# Shaping a nanobody against a Dictyoglomus acyltransferase

The target is a phospholipid/glycerol acyltransferase from Dictyoglomus.

Target sequence: MKRRKYSTKFQFFVYKSIAGVIKVLLKRIYKLEINGLENVPLEGPVIIAPNHRSSLDVLAIAVSLPRPIKALGKVERFKYPLLGRFAQYLGGIPVERGHADLSAVKGGIEVLKRGEILLIFPEGTRLRLEKKDIKPKRGIGYFAAKMKVPVVPTAIIGADCIWPPEKKLPALKGRIKVIFLQPVYYEGEPDRIKEEEFTNKIMSQIEEVLRRESLNHEAN

Starting nanobody, numbered sequentially: EVQLVESGGGLVQPGGSLRLSCAASGFNISKYYMSWVRQAPGKGLEWIGTINLFGNPFYNPSLKSLVTISRDNSKNTLYLQMNSLRAEDTATYYCAASPYAVSPRVIKGAEYWGQGTTVTVSS

In silico complex, binder last:
Amino acid sequence: MKRRKYSTKFQFFVYKSIAGVIKVLLKRIYKLEINGLENVPLEGPVIIAPNHRSSLDVLAIAVSLPRPIKALGKVERFKYPLLGRFAQYLGGIPVERGHADLSAVKGGIEVLKRGEILLIFPEGTRLRLEKKDIKPKRGIGYFAAKMKVPVVPTAIIGADCIWPPEKKLPALKGRIKVIFLQPVYYEGEPDRIKEEEFTNKIMSQIEEVLRRESLNHEAN
Amino acid sequence: EVQLVESGGGLVQPGGSLRLSCAASGFNISKYYMSWVRQAPGKGLEWIGTINLFGNPFYNPSLKSLVTISRDNSKNTLYLQMNSLRAEDTATYYCAASPYAVSPRVIKGAEYWGQGTTVTVSS
């Protein structure tokens, strides 16, 4: 991939401008609601850990945050040139068979070493260490234990109704809500079982919010 | 007993440079996120930067061009290099340690703090 010519400040300005336009579109078309943004640190390394049910998930999170993100794992490849280029600009870490799993782990560590935001889907990310598959649920726990960074569980509501992964086009109507929960830290020394338990804790917090939001929808 | 002791402060002329040291004892700085924080007279705490567990620093964007944070694990010492000093940089400078990456907004939650060293920038 060709190196960018522009300064870091210019690249950040371009990113913020594009994210701003998309945010306005999501607010106007899908009534994007953002809750709990105060739970996301303004500076320093952070893991954002959302549920993943839609092609819109990465975009909804990216435009909700004041800071750029880098996604670990597969980023939805959009067939539309403008949307696809924006998703690539978000700097998704590519996932390839075998060897790409090691490169993805190194890439994620480097994002956090730089004090940046790493996005990890807890239910869908597999990490391969020592050239073997690891259980998907260890992905977030591995990074949290190794880097000692906060993890912000995030609930995304409604995006799956608008653009489920099996559809090529989004619906023309719908509502999106993004909820950032309180940060969680992995405590203690790295341990396979504790890392898995940490990941399960993150998933459970997200699932509880998703259930509560479903009940609120039915009550209305 | 855990201690953080800052040194290297003093009087410096505008435009000058200064290197502060923070000697740690009772713990291994390589296992901690180490930070520099300052407090100007009559002002609140201002985060300068943090060095991660692997020796990579990240900084307050407003100060990034003026400061460099480094460490020497063999001496268990954290450093702050400051250049092109101005009167506004007059402050008490503290080092702080946390086993976790903490937000600048919660810097007061750091596990260990030094007593500070005073830097005065004046003609």

Every structure and outcome here is a computer prediction, with nothing measured in a lab.

## 1. Should Y33V be considered a gain-of-binding substitution?

No, predicted binding drops sharply. In the starting nanobody's CDR1, Y33 hydrogen-bonds to the backbone of target M147. Valine has neither the reach nor the hydroxyl for that bond, which may explain why no reliable complex emerges.

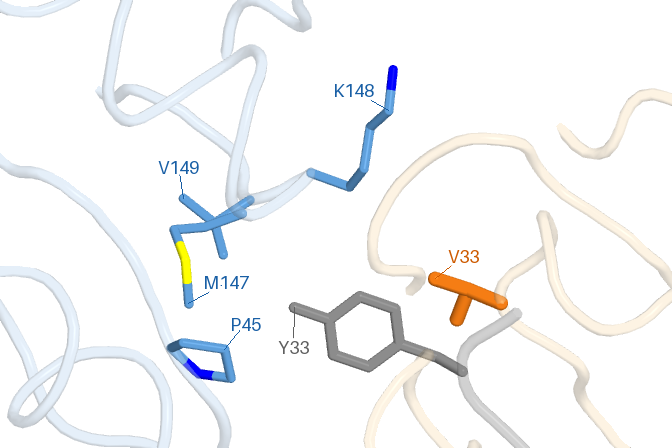
Y33V near target P45, M147, K148 and V149, with the old side chain gray, the new one orange and target residues blue. The close-ups each come from a single predicted structure, whose polar contacts are dashed; the discussion ignores those that don't recur across predictions.

## 2. Should I prioritize P99D when choosing binders to make?

No, expected binding falls steeply. P99 in CDR3 only grazes target K148, so its contacts don't explain why the design loses a dependable pose. Proline's rigidity may help shape the loop.

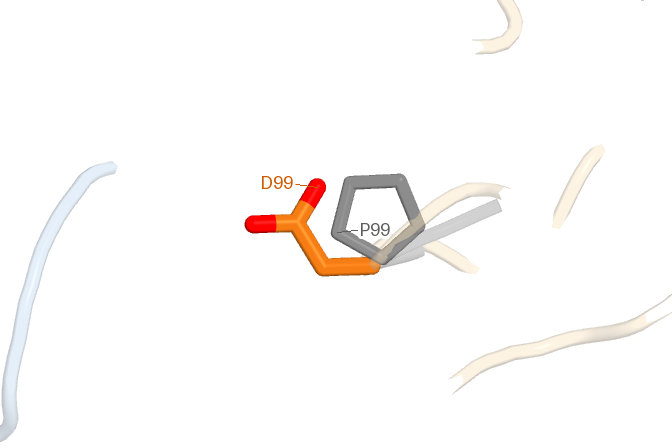
P99D, with no target residue close enough to draw.

## 3. How does F54M affect the favourability of binding?

It is predicted to go down. F54 in CDR2 rests against target K113 and M147, whereas the methionine design cannot be placed with confidence. A flat ring probably suits this surface better than a flexible chain.

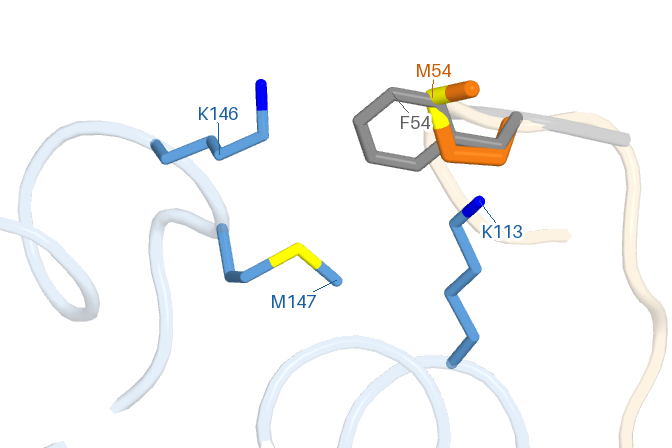
F54M laid onto the earlier design's pose, near target K113, K146 and M147.

## 4. Does Y100G gain binding?

No, it suffers a large predicted loss. Y100 in CDR3 lies against target K148 and Y185 and hydrogen-bonds to the Y186 backbone. With glycine the pose becomes uncertain, perhaps because removing the whole side chain both sacrifices contact and loosens the loop.

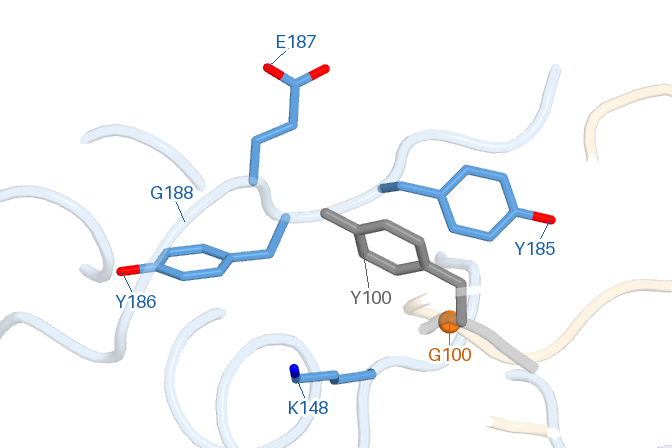
Y100G near target K148, Y185 and Y186.

## 5. Does P104R deserve priority?

Not particularly: modelled binding is about the same. In CDR3, arginine keeps proline's contact with target E43 and adds a salt bridge to it. Other contacts come and go, including the loss of binder Y100's bond to target Y186, and these shifts may cancel out. The starting design remains the current lead.

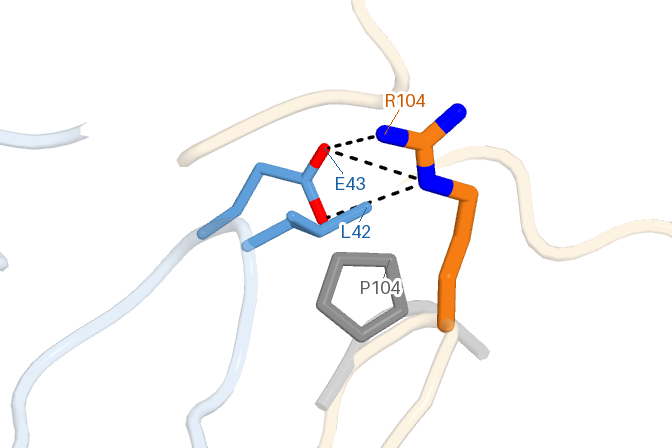
P104R near target L42 and E43.

## 6. What does F58I do to the favourability of binding?

It lowers it in the prediction. F58 in CDR2 covers target G44, P45 and G115, while isoleucine yields no trustworthy pose. Glycine and proline likely offer a shallow surface that fits a ring better than a branched chain.

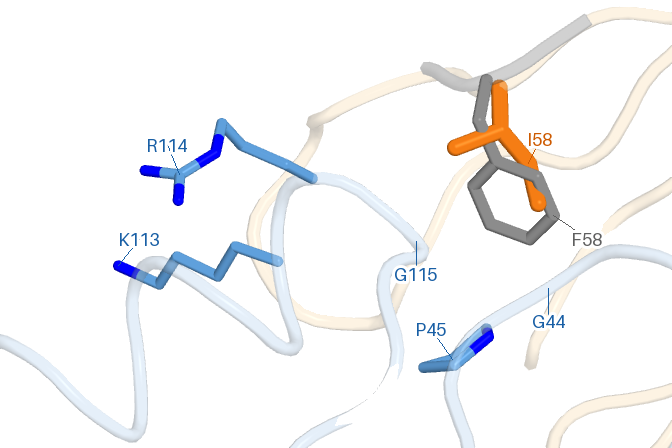
F58I near target G44, P45 and G115.

## 7. Is F54I/N56S/R105K a gain-of-binding design?

No, computed binding is far weaker. In the current lead, F54 meets target K113 and M147, N56 brushes target K113, and R105 leans on target L42. The new design has no convincing pose. Losing the ring at position 54 could contribute, but the substitutions' effects cannot be separated.

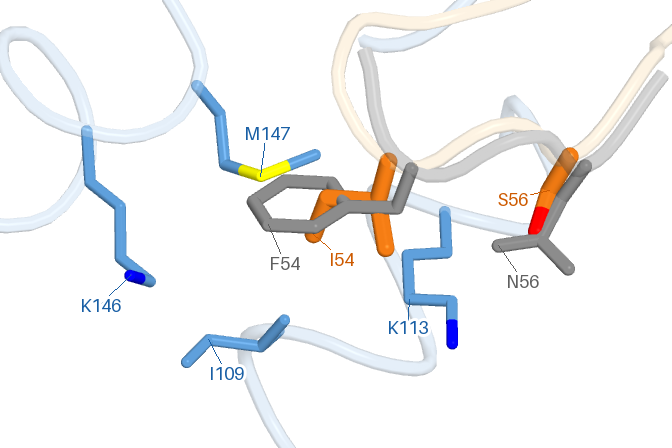
F54I and N56S near target I109, K113, K146 and M147.

## 8. Should I put F58Y on my shortlist?

Yes, predicted binding rises, and this design becomes the current lead. Tyrosine stays on target G44 and P45 while trading G115 for E43. It preserves the ring, and its hydroxyl plausibly suits the polar surroundings.

Elsewhere, binder R105 and V106 pick up target E38 and P41, respectively. Binder P104 leaves target E43, and binder Y100 loses its hydrogen bond.

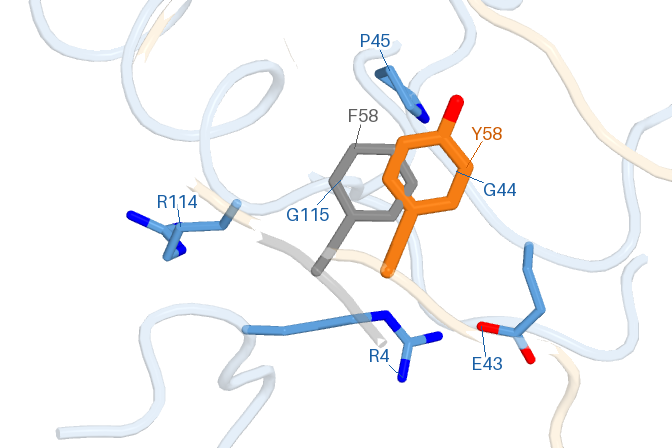
F58Y near target E43, G44, P45 and G115.

## 9. How does the favourability of binding respond to S103M?

It is expected to fall. S103 in CDR3 only skims target P41 and E43. Methionine settles against P41, but binder V106 loses that same partner and binder R105 loses target L42. The larger side chain seems to displace its neighbours.

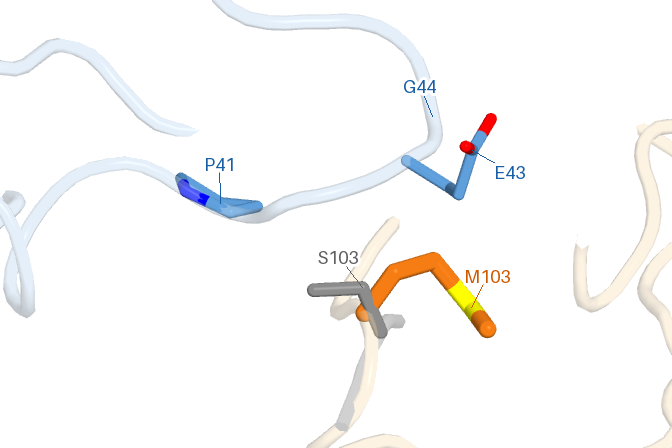
S103M near target P41, E43 and G44.

## 10. Does Y100N count as a gain in binding?

No, it is roughly neutral in the prediction, so the current lead stays. Asparagine keeps target Y185 and gives up K148. Among other shifts, binder R105 bonds to the backbone of target E38 but leaves L42. Position 100 apparently needs no ring, even though glycine does poorly there.

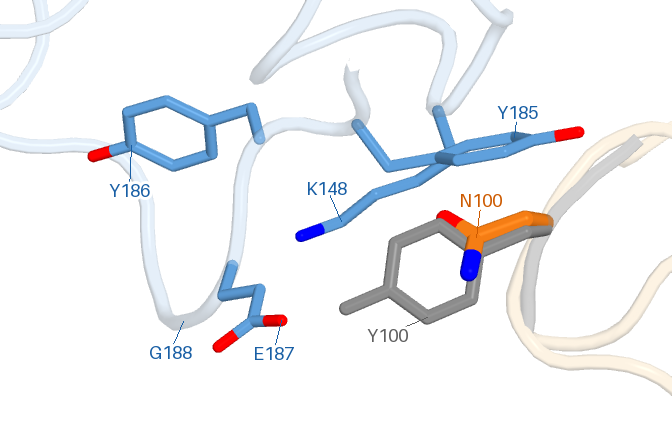
Y100N near target K148, Y185 and Y186.

## 11. Is Y33L worth prioritizing?

No, modelled binding falls a long way, and no credible pose remains. Leucine is larger than valine but equally unable to replace tyrosine's hydrogen bond to target M147. Both results suggest a need for the hydroxyl, the ring or both.

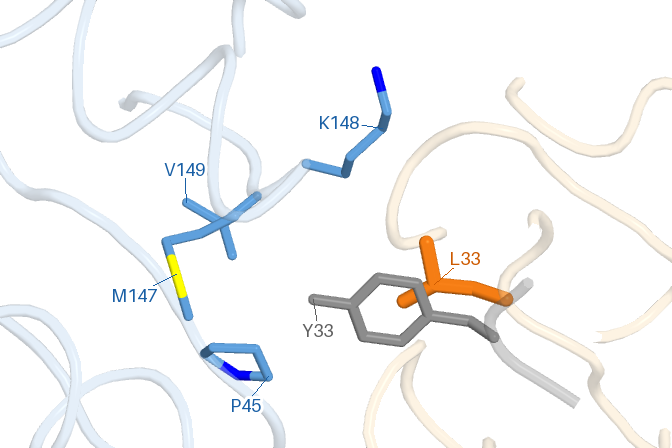
Y33L near target P45, M147, K148 and V149.

## 12. How does F54Y/N56Y/Y100N change the favourability of binding?

It is predicted to go up, and all three substitutions join F58Y in the current lead. Binder Y54 retains target K113 and M147. Y56 lies against target K113, where asparagine had bonded to the backbone, and N100 again keeps target Y185 without K148. Among other changes, binder R105 gains a bond to the target E38 backbone.

Since Y100N alone is neutral, the tyrosines may help by covering the lysine's long hydrocarbon stem, though neither is tested alone.

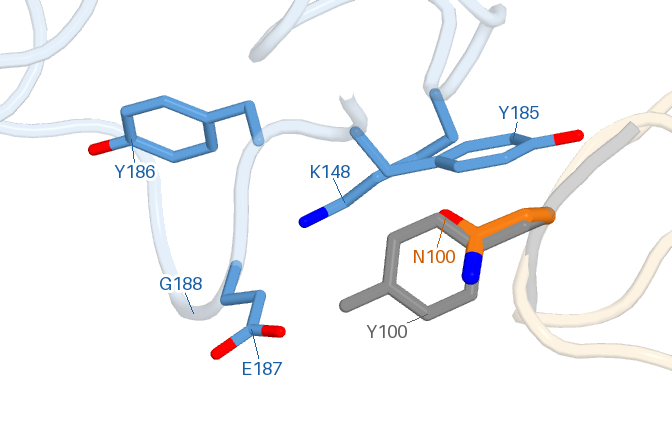
The Y100N substitution of this design, near target K148, Y185 and Y186.

## 13. Should R105N be considered a gain-of-binding substitution?

Yes, computed binding improves, making this the current lead. Arginine touches target E38 and bonds to its backbone. Asparagine bonds to the target backbone at E38, V40 and L42 while nestling against P41 and L42. Binder S103 also gains contact with P41 and a bond to the L42 backbone.

A short amide can both donate and accept hydrogen bonds, which likely suits this exposed stretch of main chain.

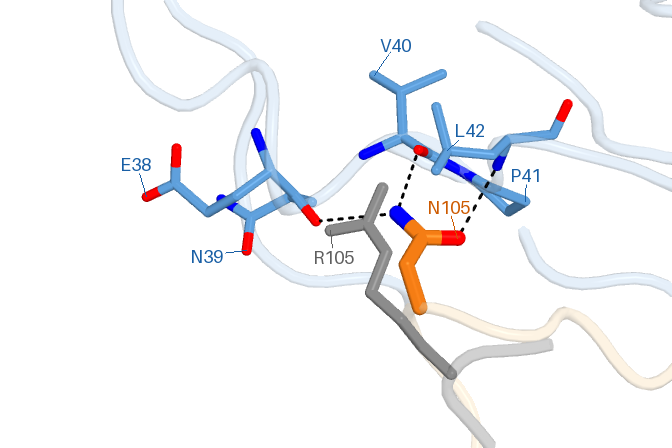
R105N near target E38, N39, V40, P41 and L42.

## 14. Should I prioritize making Y56H/S103R/I107D?

No, predicted binding is much weaker, and the current lead stands. H56 keeps target K113 and adds R114. D107 grazes target P41, where isoleucine had no steady contact. R103 touches target P41 and E43 but lacks serine's bonds to the L42 and E43 backbone.

Binder N105 also loses its bonds to target E38 and V40. Bulk at position 103 may disrupt this network, though no single substitution can be blamed.

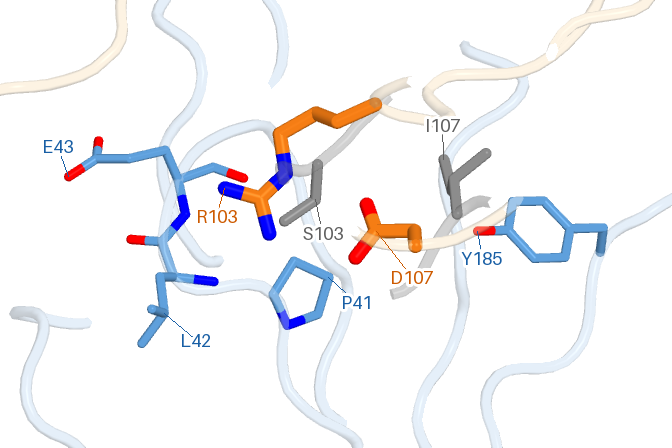
S103R and I107D near target P41, L42, E43 and Y185.

## What this target wants from a binder

The best design carries F54Y/N56Y/F58Y/Y100N/R105N. It has a confidently modelled interface and is predicted to bind far better than the start.

Final sequence: EVQLVESGGGLVQPGGSLRLSCAASGFNISKYYMSWVRQAPGKGLEWIGTINLYGYPYYNPSLKSLVTISRDNSKNTLYLQMNSLRAEDTATYYCAASPNAVSPNVIKGAEYWGQGTTVTVSS

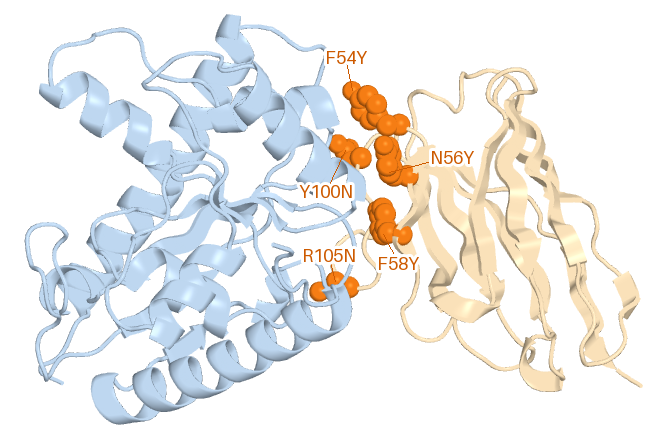
The final complex, with the target pale blue, the binder pale orange and side chains that differ from the start as orange spheres.

The predictions favour small polar side chains along the target backbone from E38 to E43, supplied by binder S103 and N105. In CDR2 they favour aromatic rings: Y58 over target E43, G44 and P45, Y54 against target K113 and M147, and, less certainly, Y56 on target K113.

They also favour keeping binder Y33 for its contact with target M147, and proline at binder position 99. Position 100 accepts tyrosine or asparagine against target Y185. Binder N52 and A101 bond to the target backbone at K113 and K148, respectively, but are never varied.

The predictions argue against aliphatic replacements at binder positions 33, 54 and 58, aspartate at 99, glycine at 100 and long side chains at 103. An added salt bridge to target E43 brings no clear benefit, whereas a short side chain matched to the nearby backbone does.